The starting design was a nanobody directed at a bacterial DNA polymerase beta domain protein region.

Target: MNLPELTPAQKRLVEELCRRHFVRRLALFGSFARGEGREGSDVDLLVSFLEDREPGLLGLMALQEDLGEAFGRTVDLHTPEDLSRFFRDRVVREAVDLLGLVLR

Starting nanobody: QVQLQESGGGLVQAGGSLRLSCAASGRTDNIRVMAWFRQTPGKEREFVAAILLRRGRILYADSVKGRLTISRGNAKNTVSLQMNVLKPDDTAVYYCAAHDVEGGQVDDYWGQGTQVTVSS

A model of the two together, with the target as the first chain:
């Protein structure tokens, strides 16, 4: 199954979280990006941040929790550096930007 | 803005237990994560455990799962680390850390650390 479309309220919340956390890009990958998700599947998200604003581990945990609340599902948040070189190329090809917001 | 004070470290024999505590003070209303890290000389700091304070989700490093338990303390903005079946490899300085969403910085707040020494 595909990821259910976010409501306007959910989209606004995600946008606010991205601005507050200095997110440059937020993209969907994994099973939901391929249309292979299940009702209980986690949402795999790829995140990048503005230059010199990448948070530490705790900041990523907090953002992951907040995004999970906004999606109403468990979110697994990843940076490009977290991905192996094998998976990185595939993830880049299949990732779908969730929002058109790019912060400079 | 946030000060962290660890306590409870010390010397213990292998197989023993210790309970560490960390209290946050200052502007604590927006703390979202409290966590424990540890560091041995010559190595990078290692994540141990975290609690996400809004919903209470708990995360552990694989190396400590089942032996170390993070929990909220009775006092507001206090977390504890119960350490059971301690091994010499658990010898380290244990640091409390906190993430404050309103702080706006990439760096977290850190305590001064408390030494845990596990003798064989």
């Amino acid at each position: 199954m595909n990821l259910p479309e976010l409501t306007p309220a959910q989209k606004r919340l995600v946008e606010e979280l991205c601005r507050r956390h200095f997110v440059r890009r937020l993209a969907l990958f994994g099973s939901f990006a391929r249309g292979e998700g299940r009702e209980g599947s986690d949402v795999d998200l790829l995140v990048s941040f503005l230059e010199d604003r990448e948070p530490g581990l705790l900041g990523l945990m907090a953002l992951q929790e907040d995004l999970g609340e906004a999606f109403g599902r468990t979110v697994d948040l990843h940076t490009p550096e977290d991905l192996s070189r094998f998976f990185r190329d595939r993830v880049v090809r299949e990732a779908v930007d969730l929002l058109g917001l790019v912060l400079r | 803005q946030v000060q962290l004070q660890e306590s409870g470290g010390g010397l213990v024999q292998a197989g023993g237990s210790l309970r560490l505590s960390c209290a946050a003070s200052g502007r604590t209303d927006n703390i979202r994560v409290m966590a424990w890290f540890r560091q041995t000389p010559g190595k990078e700091r290692e994540f141990v455990a975290a609690i996400l304070l809004r919903r209470g989700r708990i995360l552990y490093a694989d190396s400590v799962k089942g032996r170390l338990t993070i929990s909220r303390g009775n006092a507001k903005n206090t977390v504890s680390l119960q350490m059971n079946v301690l091994k010499p490899d658990d010898t380290a300085v244990y640091y409390c850390a906190a993430h404050d969403v309103e702080g706006g910085q990439v760096d977290d707040y850190w305590g001064q650390g408390t030494q845990v020494t596990v003798s064989s």

Every structure and outcome described here was predicted by computation, and none was measured. Numbering is sequential, with no antibody scheme, and residues are the binder's unless marked as the target's.

The nanobody sat against a helix with a hydrophobic end and an acidic end. V33, A35, F37, H99 and D108 surrounded target L58, while F47, A50, L52 and L59 covered target M61. Farther along, R32, R54 and R55 formed salt bridges with the patch of target E65, D66 and E69. Each mutant was built on and compared with the best design so far, called the reference.

## Mutant 1

Benchmarked against the reference, A35G/A50S/G104R ranked far lower for predicted binding. The alanines had touched target L58 and M61, and the G104 backbone had hydrogen-bonded to target R53. No reliable pose emerged, perhaps because nonpolar contact and loop flexibility were reduced together.

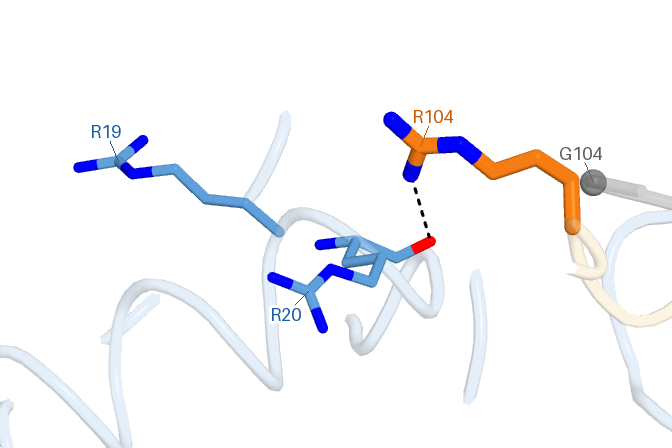
G104R is shown with target R19 and R20, with the old side chain gray, the new one orange and target residues blue. Dashes in these pictures mark polar contacts in a single prediction; some don't hold up in repeat predictions, and the text doesn't count them.

## Mutant 2

For L52I/L59M/H99L, modelled binding deteriorated. These positions had covered target L58, G59, M61 and E65, but the nanobody now sat differently. I52 met target D66 and E69, M59 met target L13 and L17, and L99 met target A9 and Q10, apparently a poorer arrangement.

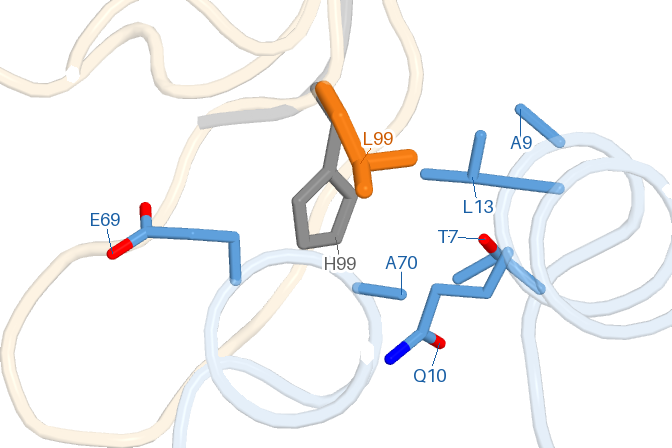
H99L appears with target A9, Q10 and L13, the old binder overlaid on the new pose.

## Mutant 3

With R54Y/A97I/H99S applied, expected binding was sharply reduced, and the complex could not be placed confidently. Tyrosine could not reproduce the salt bridges from R54 to target D66 and E69. The other swaps may also have disturbed the fit around target L58.

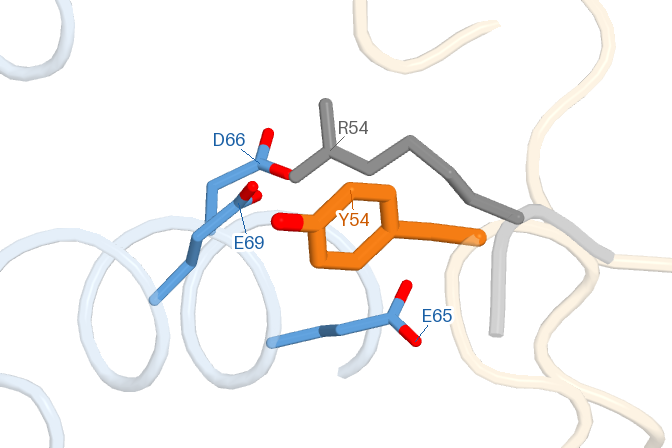
R54Y is overlaid on the earlier pose beside target E65, D66 and E69.

## Mutant 4

Our model suggested that R54H/R55Y/A97Y severely hindered recognition of the target. No dependable pose remained. Two arginines facing the acidic patch were gone, and tyrosine may have been too large where A97 had just grazed target L58.

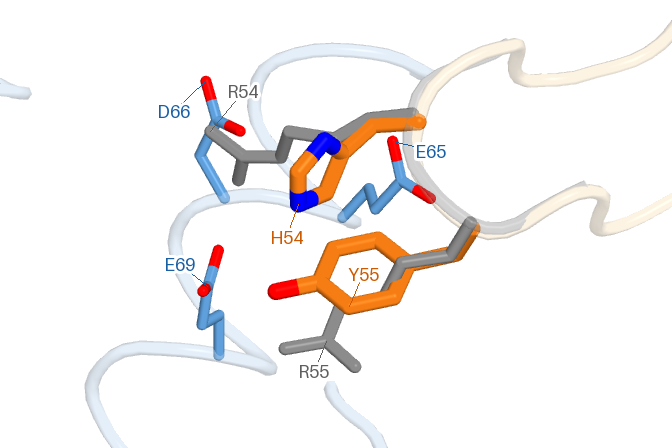
R55Y and R54H are overlaid on the earlier pose near target E65, D66 and E69.

## Mutant 5

Against the reference, A98V/V101I/D108M ranked much lower for computed binding. D108 had rested on target L58, while A98 had only brushed it and V101 had skimmed target H21 and R20. Without a trustworthy new pose, these modest contacts left the large drop unexplained.

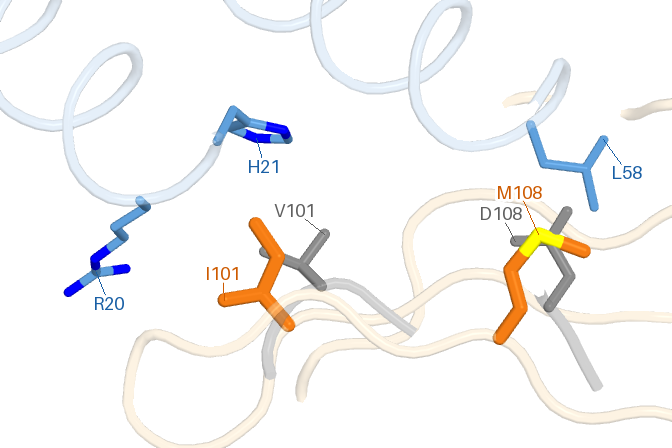
V101I and D108M are shown with target R20, H21 and L58.

## Mutant 6

For V33I/A50V/V106E, predicted binding deteriorated greatly, leaving the pose uncertain. Larger side chains beside target L58 and M61 may have crowded the interface. Glutamate also introduced a charge where V106 had lain against target R53 and P55.

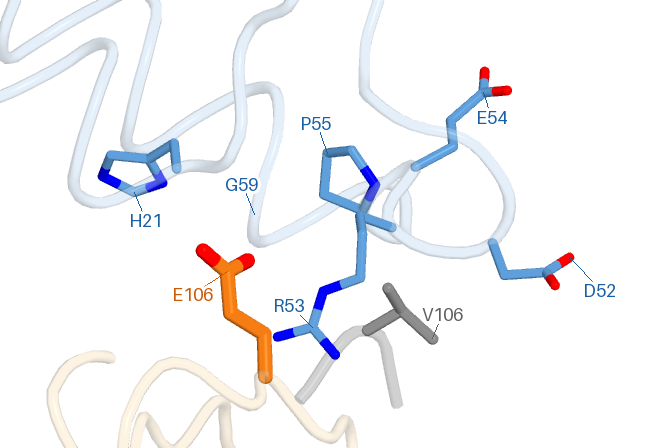
V106E appears with target D52, R53, E54 and P55.

## Mutant 7

With V33I/G104D applied, expected binding was roughly maintained, and the starting design stayed the reference. I33 added contact with target M61, and D104 traded a backbone hydrogen bond to target R53 for a salt bridge with target R20. Meanwhile, A35 left target L58 and H99 left target G59. The tolerance of V33I here pointed toward A50V or V106E as the previous mutant's problem.

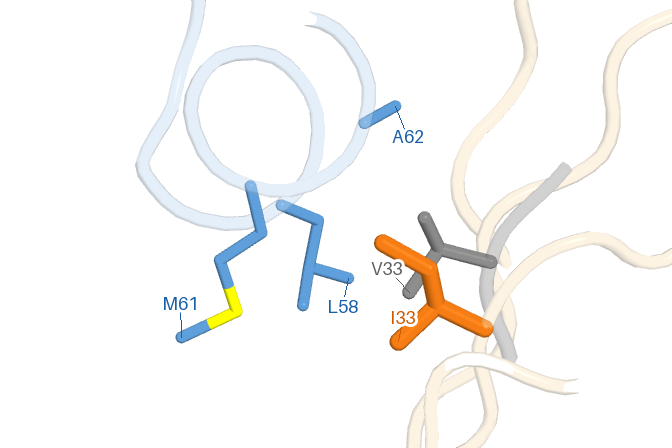
V33I is shown beside target L58, M61 and A62.

## Mutant 8

Modelling suggested that A35S/G104L hindered recognition, and it yielded no secure pose. Serine put a polar group where alanine had touched target L58, while leucine may have restricted the backbone that had bonded to target R53.

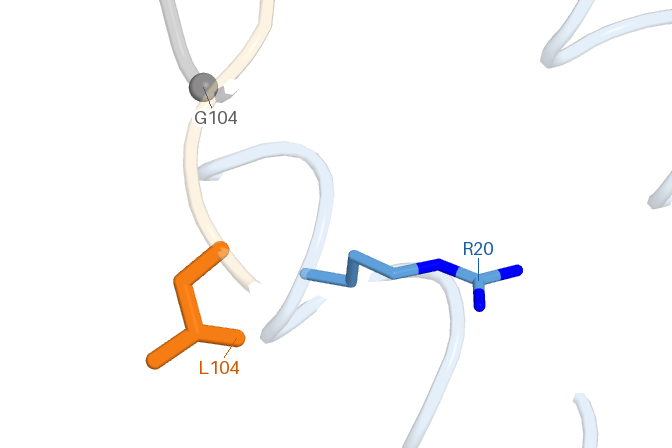
G104L is overlaid on the earlier pose near target R20.

## Mutant 9

Benchmarked against the reference, D100V/E102I ranked higher for predicted binding, and both swaps were carried forward. Neither position touched the target steadily, before or after. Elsewhere, F37 gained contact with target L57, and R57 hydrogen-bonded to the backbone of target V75. V33 and A35 drew away from target L58, and R55 stopped packing against target E65.

The benefit therefore seemed indirect. Removing two negative charges may have eased the approach to an acidic surface, or the swaps may have reshaped CDR3.

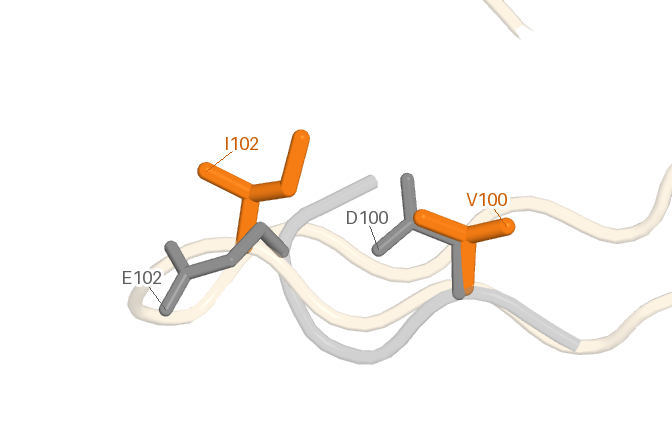
E102I and D100V appear with the old binder overlaid on the new pose and no target residue close enough to draw.

## Mutant 10

For V33W/R54N/H99Q, computed binding deteriorated steeply, with no convincing pose. Tryptophan may have overfilled valine's place beside target M61, asparagine lacked the charge that had paired with target D66 and E69, and glutamine removed a ring from target L58 and G59.

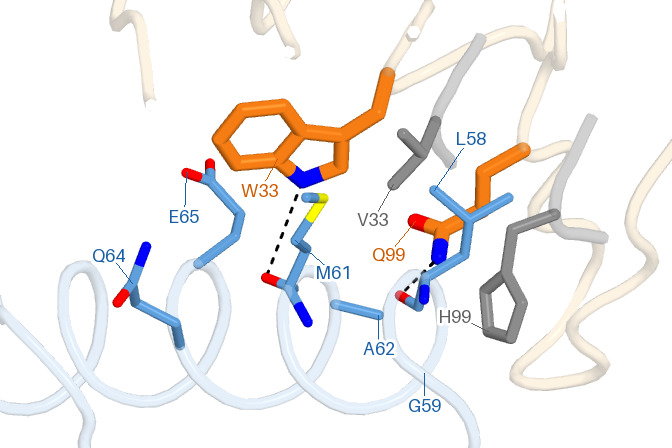
V33W and H99Q are shown with target L58, G59, M61 and A62.

## Mutant 11

With R55S/G104D/V106P applied, predicted binding was enhanced, and this mutant became the reference. R55 had leaned on target E69 and hydrogen-bonded through its backbone to target E65. Serine kept that bond, added another and packed against the same glutamate. R54 also gained a backbone bond to target E65, and D108 regained target L58.

A small hydroxyl side chain plausibly let CDR2 settle around the carboxylate. Positions 104 and 106 had no steady contacts in either design, but their swaps could have contributed indirectly.

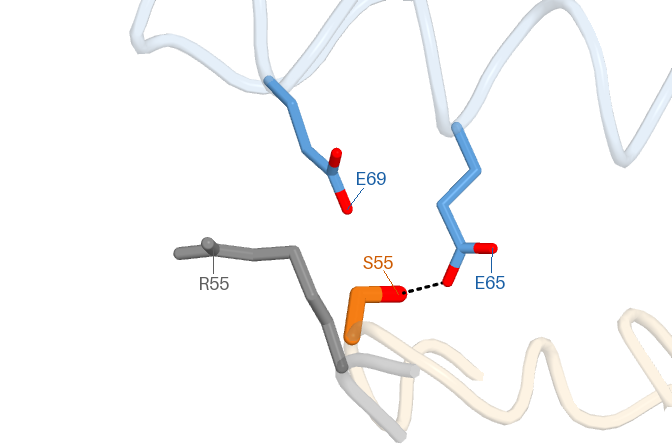
R55S appears beside target E65 and E69.

## Mutant 12

Our model suggested that R54K/L59Y hindered recognition. Lysine retained the salt bridge to target E69 but lost that to target D66, along with the backbone bond to target E65. Y59 stayed on target M61 and added a hydrogen bond to target Q64, while neighbouring contacts shifted. Arginine's broad guanidinium group seemed better able than lysine's amine to span two carboxylates.

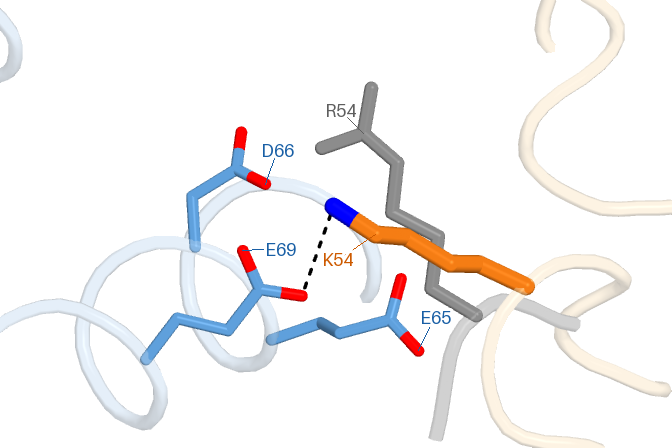
R54K is shown with target E65, D66 and E69.

## Mutant 13

Compared with the reference, R32E/V33A ranked far lower for modelled binding, and its placement was unreliable. R32 had bonded to the backbone of target A62 and paired with target E65 and D66, which would probably repel a glutamate. Alanine also offered less surface to target M61 and A62.

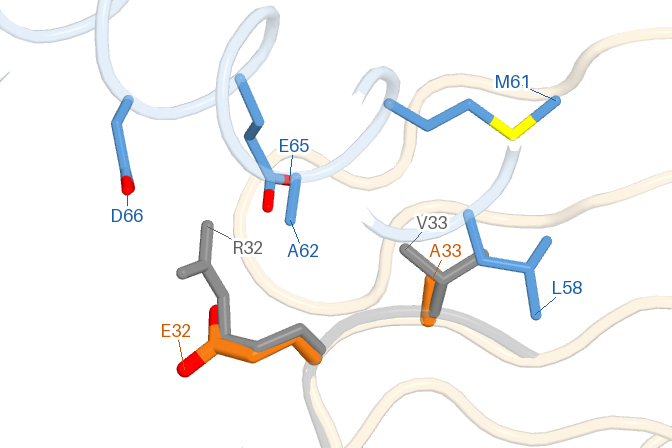
R32E and V33A are overlaid on the earlier pose near target M61, A62, E65 and D66.

## Mutant 14

For A35L/L52F/A98S, expected binding deteriorated greatly. Both alanines had lain at the fringe of target L58, and L52 had fitted against target M61 and E65. Crowding by leucine and phenylalanine was plausible, but there was no firm pose to confirm it.

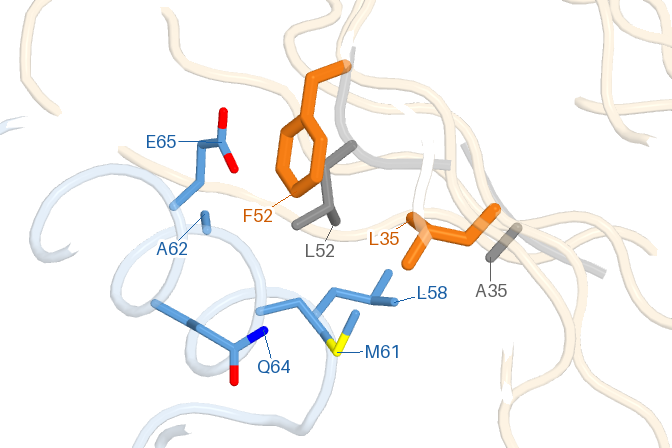
L52F and A35L appear with target L58, M61 and E65.

## Mutant 15

With L52I/L53V applied, computed binding was reduced. I52 still touched target M61 and E65, while position 53 lost its faint contact with the latter. R32 lost its bonds to target A62 and E65, and R54 its backbone bond to target E65. Branching nearer the backbone may have displaced these polar partners.

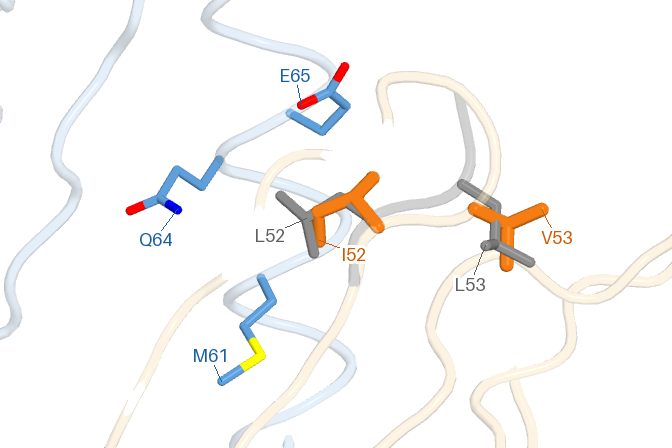
L52I and L53V are shown with target M61, Q64 and E65.

## Mutant 16

Modelling suggested that S55R/H99Y/I102S hindered recognition. R55 formed a salt bridge with target E69 but gave up serine's packing and extra hydrogen bond with target E65, to which R54 also lost its backbone bond. Y99 reached target A62 as R32 and V33 stopped packing there, and position 102 still had no steady contact. The new contacts apparently did not repay the losses.

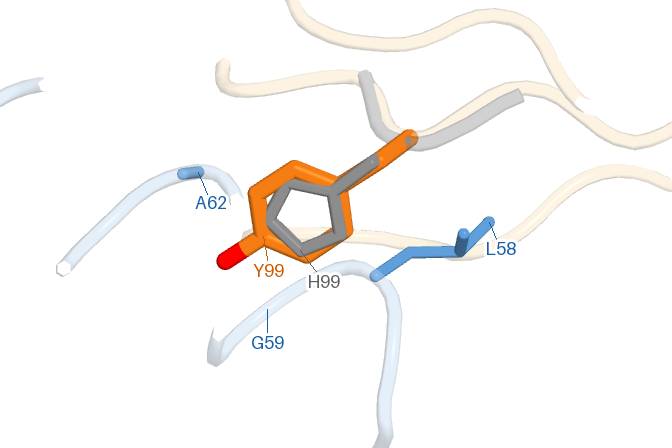
H99Y appears beside target L58, G59 and A62.

## The final design

Mutant 11 was the best overall, carrying R55S/D100V/E102I/G104D/V106P. It ranked far above the start for predicted binding, and its interface was modelled with confidence.

Final nanobody: QVQLQESGGGLVQAGGSLRLSCAASGRTDNIRVMAWFRQTPGKEREFVAAILLRSGRILYADSVKGRLTISRGNAKNTVSLQMNVLKPDDTAVYYCAAHVVIGDQPDDYWGQGTQVTVSS

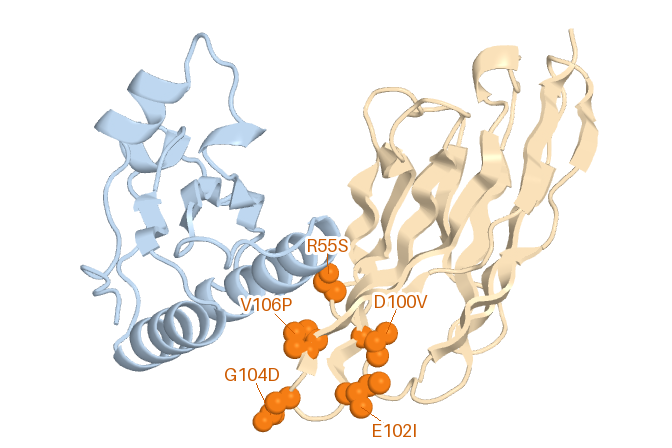
The whole final complex is shown with the target pale blue, the binder pale orange and side chains that differ from the start as orange spheres.

The predictions favored a close hydrophobic fit over target L57, L58 and M61, supplied by aromatic F37 and F47 and aliphatic V33, A50, L52 and L59, with H99 and D108 flanking target L58. At target E65, D66 and E69, they favored arginines at 32 and 54 beside a small hydrogen-bonding serine at 55. R57 extended the interface to target T74, V75 and D76. Away from direct contact, the nonpolar pair at 100 and 102 was preferred to the acidic one.

Because swaps always came in groups, individual effects remained inferences. With that caution, the predictions argued against replacing R32, R54 or H99, reshaping L52, disturbing the alanines at 35 and 50, or making V33 much larger or smaller. They also discouraged adding contacts at the expense of the hydrogen bonds around target E65.